# Recognizing an acidic helix on a GrpB family protein

An antibody that settles on a charged protein surface must replace the water it displaces with partners of its own. On this GrpB family protein from Actinomycetes, the site combines an acidic helix, an adjoining loop, and a neighboring patch of alanines and arginines. The problem is to accommodate both signs of charge and the nonpolar surface between them.

Target sequence: MVAEQYIDELHGLLGDRLAGQIEHMGSTAVPGLPVKPIIDLQAVSVDPAQAVADCKDALAAARWHVVPRELDQRPWRWFVVRTDTSESHRLAHLHLMTVDQPRRCQQLVFRDRLRASEDLVREYARLKTGAAAQHREDREAYTLAKHDFVQRVVADLQAPD

Starting antibody Fv, heavy and light variable domains: VH: EVQLQQSGTVLARPGASVKMSCEASGYSYTFPYIHWVKQRPGQGLEWIGAIDFGNGETSYIQKFKGKAKLTAVTSTTSVYMELSSLTNEDSAVYYCTLSPGKRLLAYWGQGTLVTVSA VL: EIVLTQSPVTLSVTPGDSVSLSCRASRDIDISLHWFQQTSHESPRLLIKYAAIRMSGIPSRFSGSGSGTDFTLSINSVETEDFGMYFCQQSLSTPPTFGGGTKLEIK

Co-folded model of the target and the binder:
Amino acid sequence: MVAEQYIDELHGLLGDRLAGQIEHMGSTAVPGLPVKPIIDLQAVSVDPAQAVADCKDALAAARWHVVPRELDQRPWRWFVVRTDTSESHRLAHLHLMTVDQPRRCQQLVFRDRLRASEDLVREYARLKTGAAAQHREDREAYTLAKHDFVQRVVADLQAPD
Amino acid sequence: EVQLQQSGTVLARPGASVKMSCEASGYSYTFPYIHWVKQRPGQGLEWIGAIDFGNGETSYIQKFKGKAKLTAVTSTTSVYMELSSLTNEDSAVYYCTLSPGKRLLAYWGQGTLVTVSA
Amino acid sequence: EIVLTQSPVTLSVTPGDSVSLSCRASRDIDISLHWFQQTSHESPRLLIKYAAIRMSGIPSRFSGSGSGTDFTLSINSVETEDFGMYFCQQSLSTPPTFGGGTKLEIK
């Protein structure tokens, strides 16, 4: 599977700078969802900034391109993009985070809940198919609805044991 | 620095079994796979199988199913391979290797020579 | 199972010569090809990972190229320490497989 290939590449490129196994997440990790063509992966490191700095050239040689922090503007992650040979299409995303980043667990919990519930998958799929908004206001409305859905799914699973 | 130390040379008779060891040091828990590779004198490299420390799963190429058995000791970074029902065809150097992820055989032990003779 | 075919089987050269070793895969393996050196009585050493990325400590006279099915290891100005066996390995799928090797020997 293509996700498995990319996970192995990233382990081979980043090595022991990672603090655990890379996880396949997002819609391509959930059976039955409408699939955008881009694979989302997450990984953790004790020092993501140093990992990226040390490995940037090796990553680029394997078509894993580090997105500059100022362009990504998401402080919770270091963002790396796998492209095709022409470098015109994105094939995969790596979200590299610190080990203590709450989004790490939230993304995995969300994935696992959807894997266990056909009803949640259908609900999320309906939200995603409505995201083809032509106007900014409509895109913002879909973004908020998606956020609320994700928060509801994650909150249900975070009940005290 | 990752290092793999393997057990010493084995002399065995046909039909016997041998158990050899591989101990990793400098190993990060990000590198969960130990692989074993066979090399007969003057010949190429043949993958035998692997063990995943993370979940204890093993995999083998069909030729070595029933011939090789991989086990791990959770209190150390030691892996063992047992070869059974030895024949002349089992005379070879056996390497353990450490893979980041599943399949890049990045770090190699010094090898264990097994000689099977009547 | 992915088959790797290395050529030539043997290269006889004089120190100072430049050489190219070929590895061809039975299917598209993208960049998931790696090169190893095995000098006399030693275990294999990883030279180049993912077709072209030289490992730390490997001399710059070694370089790799290729993607898909055709890959090349180049040694620019062979030194006496370079003689030995060279293997390619694919990591795209299980089982990982090796080419049959190219022997680099002194003429």

All structures and changes in binding described here are computed, and none is measured. Numbering runs sequentially along each chain. Binder residues are labeled heavy or light, and each mutant is compared with the parent sequence, the best design up to that point.

## 1. Heavy Ser28 to Glu and heavy Arg103 to Pro

Heavy Ser28, in CDR-H1, rests against target Asp16. Heavy Arg103, in CDR-H3, forms salt bridges with target Glu4 and Asp8.

Predicted binding is greatly reduced, and the mutant cannot be placed reliably. Glutamate would bring negative charge toward an aspartate, while proline removes a cation and constrains the loop. Either could be responsible.

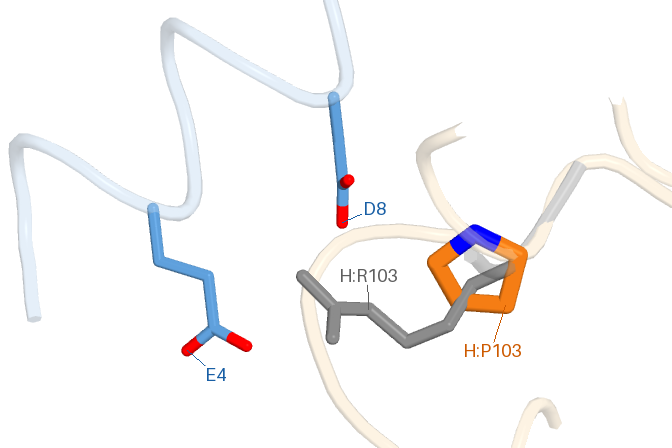
Heavy Arg103 to Pro, overlaid on the parent pose near target Glu4 and Asp8, with the old side chain gray, the new one orange and target residues blue. Only one of the repeated predictions is pictured each time, with dashes for its possible hydrogen bonds; the text follows the consensus of the predictions, so the two can differ.

## 2. Heavy Leu104 to Gly and light Ile31 to Arg

Heavy Leu104, in CDR-H3, only grazes target Gly12. Light Ile31, in CDR-L1, lies against target Ala62.

The pair sharply reduces predicted binding and leaves the complex uncertain. Glycine may loosen the heavy loop, and arginine puts charge at a nonpolar contact, but this mutant cannot separate the effects.

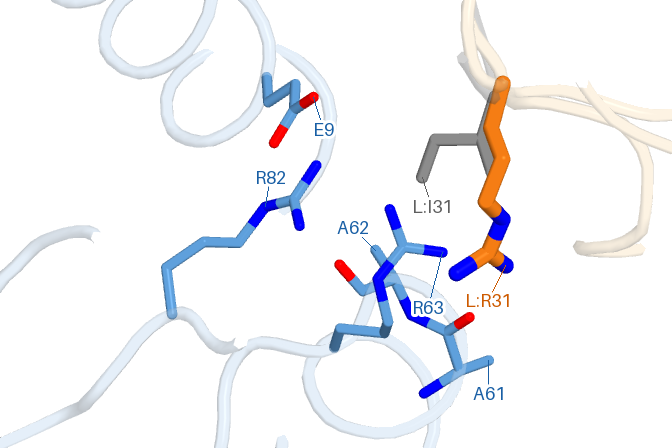
Light Ile31 to Arg, overlaid on the parent pose, with target Glu9, Ala62, Arg63 and Arg82.

## 3. Heavy Lys102 to His and light Tyr50 to Leu

Heavy Lys102, in CDR-H3, pairs with target Glu4 and hydrogen-bonds through its backbone to Asp8. Light Tyr50, in CDR-L2, hydrogen-bonds to the backbone of target Asp8 and covers Glu9, Gly12 and Leu13.

Predicted binding is reduced, with no dependable arrangement of the partners. Histidine is shorter than lysine and mostly neutral, and leucine has no hydroxyl, so both plausibly give up polar contacts with the helix.

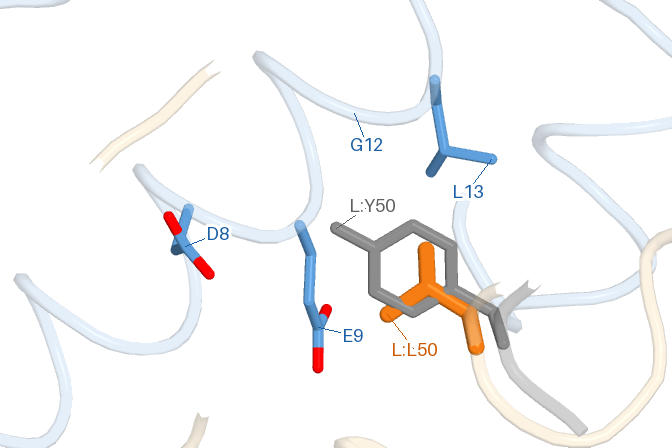
Light Tyr50 to Leu beside target Asp8, Glu9, Gly12 and Leu13.

## 4. Light Ile31 to Arg

Here light Ile31, the neighbor of target Ala62, is mutated alone.

Again predicted binding is greatly reduced and the placement is unresolved. This mutation is therefore sufficient for a large loss, which leaves the effect of glycine in mutant 2 unknown. A long cation probably fits poorly against alanine, particularly with target Arg63 and Arg82 nearby.

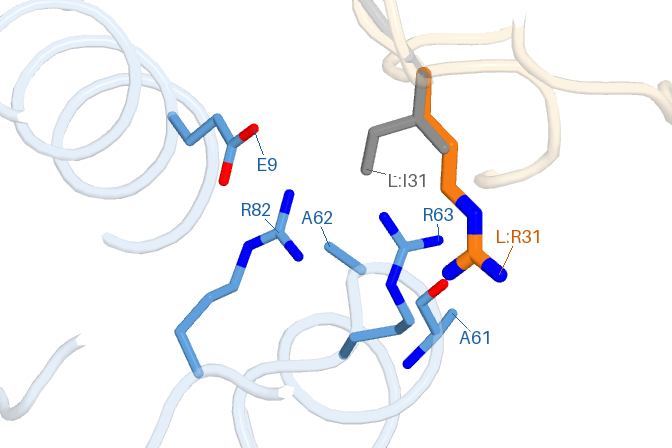
Light Ile31 to Arg, overlaid on the parent pose, among target Glu9, Ala61, Ala62, Arg63 and Arg82.

## 5. Heavy Asp52 to Tyr and light Ala51 to Val

Neither heavy Asp52, in CDR-H2, nor light Ala51, in CDR-L2, has a persistent contact with the target.

Predicted binding is improved, and both mutations enter the parent sequence. Heavy Tyr52 just reaches target Gln21, while light Val51 remains out of contact. Removing a carboxylate near an acidic target may help, but so faint a contact explains little, and neither mutation can be credited alone.

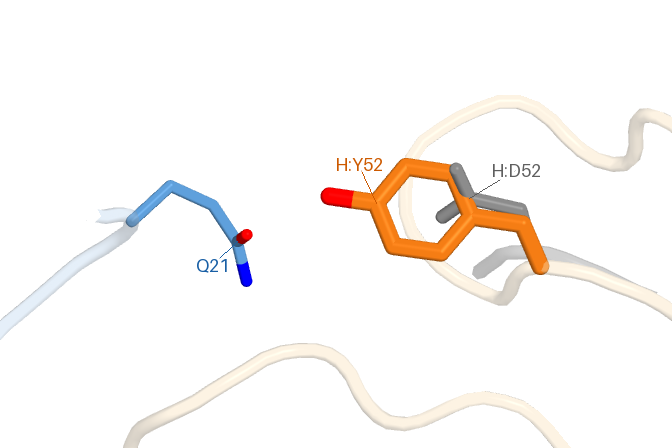
Heavy Asp52 to Tyr near target Gln21.

## 6. Light Asp30 to Tyr

Light Asp30, in CDR-L1, forms salt bridges with target Arg63 and Arg82 and a hydrogen bond with Gln5. It also sits close to the like charge of target Glu9.

A large reduction in predicted binding follows, and no convincing complex emerges. Losing the arginines' counterion appears to outweigh any relief of repulsion, and the bulky ring may add crowding.

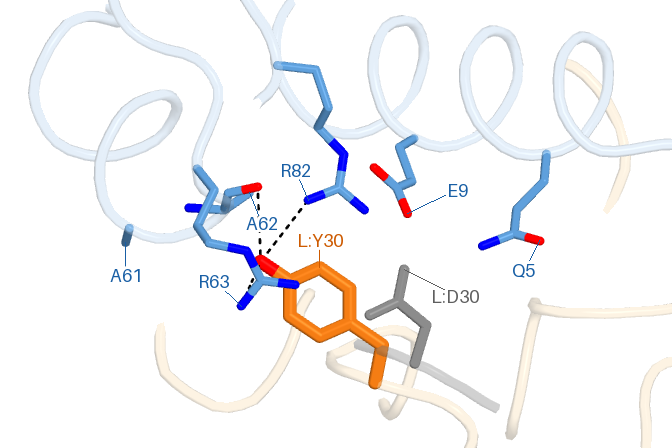
Light Asp30 to Tyr with target Gln5, Glu9, Arg63 and Arg82.

## 7. Light Lys49 to Leu and light Tyr50 to Ile

Light Lys49, a framework residue, hydrogen-bonds to the backbone of target Gly12. Beside it, light Tyr50 bonds to the backbone of target Asp8 and lies across the helix.

Predicted binding is much reduced. The antibody adopts a different pose, with light Leu49 against target Leu144 and Ala145, and light Ile50 against target Ala141 and Tyr142. Neither new side chain can donate a hydrogen bond, which may explain why the original arrangement is lost.

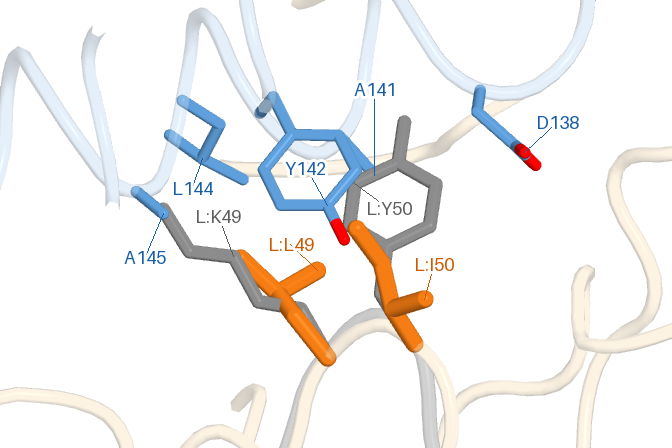
Light Lys49 to Leu and Tyr50 to Ile, with the parent overlaid on the mutant pose, near target Ala141, Tyr142, Leu144 and Ala145.

## 8. Heavy Pro100 to Glu and light Ser32 to Glu

Heavy Pro100, in CDR-H3, brushes target His11 and Gly12. Light Ser32, in CDR-L1, lightly contacts target Gln5.

Together they reduce predicted binding severely, and the model finds no reliable placement. Two added carboxylates facing an acidic helix suggest repulsion, although losing proline could also alter the loop.

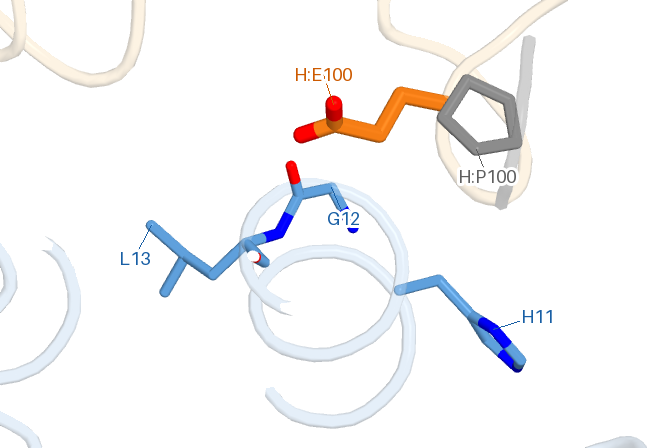
Heavy Pro100 to Glu, overlaid on the parent pose, beside target His11, Gly12 and Leu13.

## 9. Heavy Phe31 to Asn

Heavy Phe31, in CDR-H1, starts out against target Gly15 and Asp16, but in the present parent it only skims Gln21.

The mutation improves predicted binding and is carried forward. Heavy Asn31 also contacts target Gln21 only lightly, while heavy Arg103 gains a backbone hydrogen bond to target Asp8. A small amide may suit this polar edge better than a poorly buried ring, though the local contacts do not establish why.

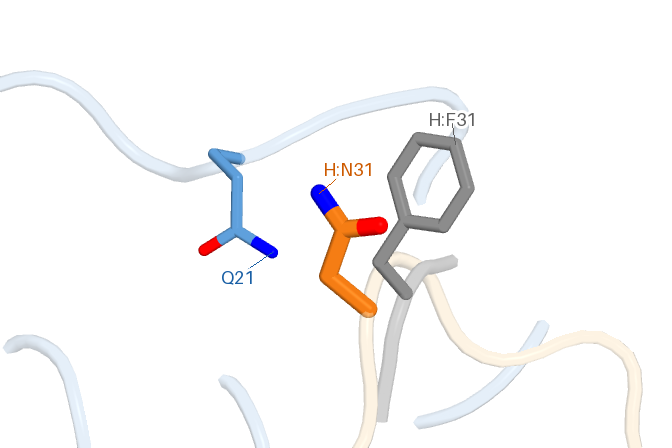
Heavy Phe31 to Asn next to target Gln21.

## 10. Heavy Tyr29 to Ser and heavy Pro32 to Tyr

Both positions are in CDR-H1. Heavy Tyr29 leans on target Gly15 and Asp16, and heavy Pro32 has no lasting target contact.

Predicted binding is improved, making this mutant the parent sequence. Heavy Ser29 grazes target Asp16 and Leu18, and heavy Tyr32 stays out of contact. Heavy Tyr27 now rests on target Asp16 and hydrogen-bonds to its backbone, and the backbone of heavy Ser28 bonds to the same aspartate. Heavy Arg103 loses its recently gained backbone bond. The pair seems to reseat the loop, letting unmutated neighbors make the contacts.

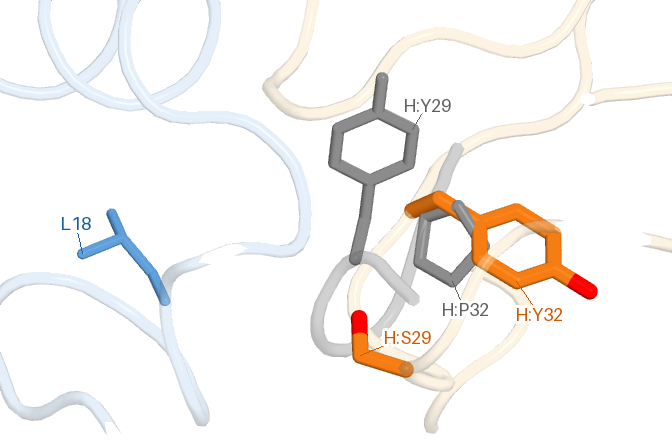
Heavy Tyr29 to Ser and Pro32 to Tyr, with the parent overlaid on the mutant pose, near target Leu18.

## 11. Light Asp30 to Pro and light Tyr50 to Leu

Light Asp30 engages target Gln5, Arg63 and Arg82, while light Tyr50 spans target Asp8, Glu9, Gly12 and Leu13.

For this pair, predicted binding is reduced. Light Pro30 touches only target Gln5, and light Leu50 retains Gly12 and Leu13. Hydrogen bonds appear from light Ser32 and Ser91 to target Asp8, and from the heavy Pro100 backbone to target Gln21. Others vanish: heavy Tyr52 to target Gln21, and the backbones of heavy Ser28 and Lys102 to target Asp16 and Asp8, respectively. The new bonds apparently cannot offset these losses and the missing salt bridges.

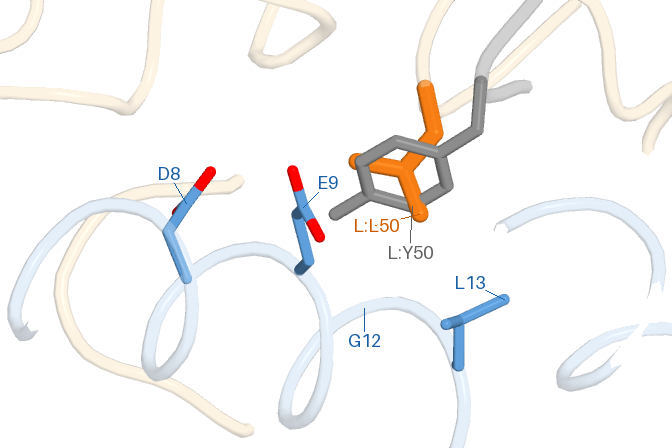
Light Tyr50 to Leu with target Asp8, Glu9, Gly12 and Leu13.

## 12. Light Asp30 to Thr

This mutation changes only light Asp30, the partner of target Gln5, Arg63 and Arg82.

Predicted binding is reduced, even though heavy Asn31 gains a hydrogen bond to target His11. Light Thr30 makes just a glancing contact with target Glu9. Since threonine is small and polar, the result suggests that the carboxylate itself matters, consistent with the tyrosine and proline mutants.

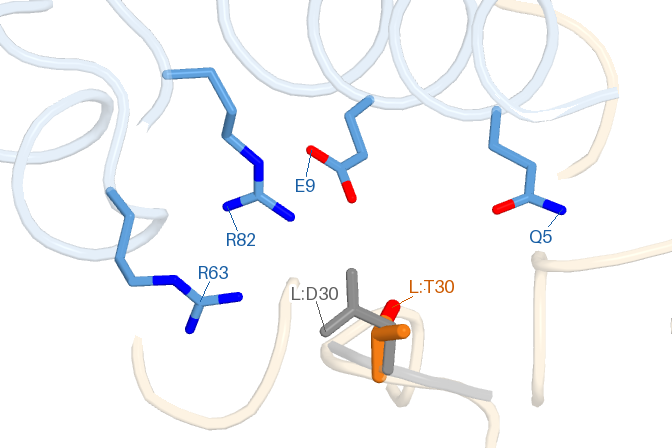
Light Asp30 to Thr among target Gln5, Glu9, Arg63 and Arg82.

## 13. Heavy Tyr52 to Phe and heavy Leu104 to Ala

In the current parent, heavy Tyr52 hydrogen-bonds to target Gln21, and heavy Leu104 brushes target Asp8 and Gly12.

Predicted binding is greatly reduced, and the geometry of the complex becomes uncertain. Phenylalanine lacks the bonding hydroxyl, while alanine may remove support for CDR-H3. Their shares of the loss are unknown.

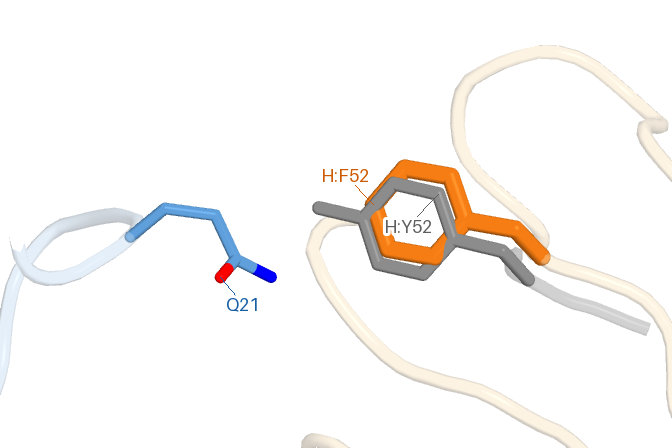
Heavy Tyr52 to Phe, overlaid on the parent pose, near target Gln21.

## 14. Light Tyr50 to Thr

Light Tyr50, bonded to the backbone of target Asp8 and covering Glu9, Gly12 and Leu13, is mutated alone.

The substitution reduces predicted binding. Light Thr50 merely grazes target Ala62, and heavy Arg103 trades its salt bridge with target Asp8 for a backbone hydrogen bond. A hydroxyl alone seems insufficient. Tyrosine probably supplies both reach and a broad surface, a combination that leucine and isoleucine also lack.

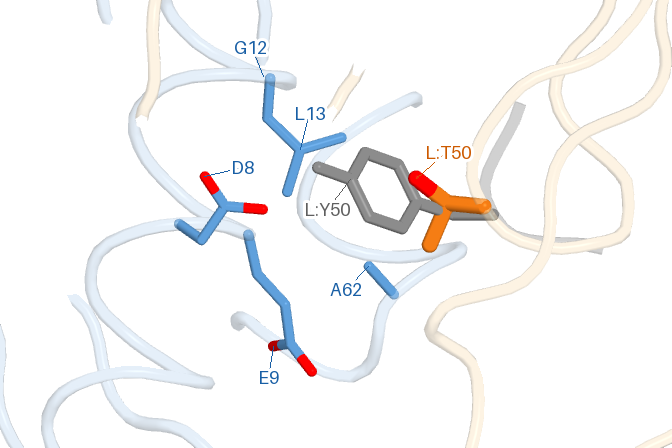
Light Tyr50 to Thr with target Asp8, Glu9, Gly12, Leu13 and Ala62.

## 15. Heavy Arg103 to Asn and light Lys49 to Leu

Heavy Arg103 bridges target Glu4 and Asp8, and light Lys49 bonds to the backbone of target Gly12.

The result is a steep reduction in predicted binding, without a trustworthy model of the complex. Removing two cations from beside an acidic helix is a likely cause, although neither is tested alone.

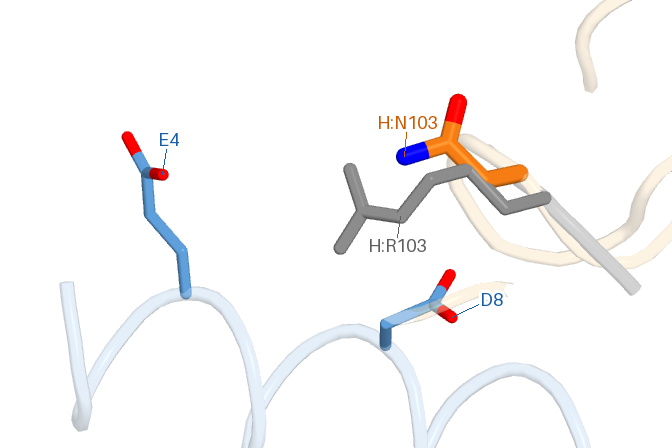
Heavy Arg103 to Asn near target Glu4 and Asp8.

## What the site asks of a binder

The best design is mutant 10, which carries heavy Ser29, Asn31, Tyr32 and Tyr52 and light Val51. Its predicted binding is greatly improved over the start, and its interface is modeled with confidence.

Final sequence: VH: EVQLQQSGTVLARPGASVKMSCEASGYSSTNYYIHWVKQRPGQGLEWIGAIYFGNGETSYIQKFKGKAKLTAVTSTTSVYMELSSLTNEDSAVYYCTLSPGKRLLAYWGQGTLVTVSA VL: EIVLTQSPVTLSVTPGDSVSLSCRASRDIDISLHWFQQTSHESPRLLIKYVAIRMSGIPSRFSGSGSGTDFTLSINSVETEDFGMYFCQQSLSTPPTFGGGTKLEIK

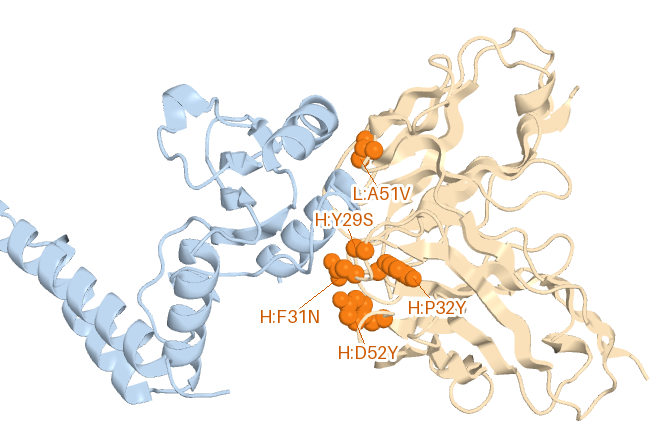
The final complex, with the target pale blue, the binder pale orange and side chains that differ from the start shown as orange spheres.

Along the acidic helix, the predictions favor long cations at heavy 102 and 103 for target Glu4 and Asp8, and lysine at light 49 for the backbone of target Gly12, although these positions are mutated only in pairs. Single mutants give firmer support to aspartate at light 30, facing the target arginines, isoleucine at light 31, against target Ala62, and tyrosine at light 50, across the helix. Light Ile53 adds nonpolar contact with target Ala58 and Ala61, and light Leu92 lies against target Gln5.

At the target loop, the predictions favor neutral hydrogen-bonding residues. In the final model, heavy Tyr27 and Ser28 hold target Asp16, heavy Asn31 bonds to target Gln21 and the Gly20 backbone, and heavy Tyr52 also bonds to Gln21.

They disfavor adding acids opposite the helix, placing arginine at light 31, and giving up the existing salt bridges or backbone contacts. Every predicted gain comes from mutating residues with little or no polar contact while leaving that charged network in place.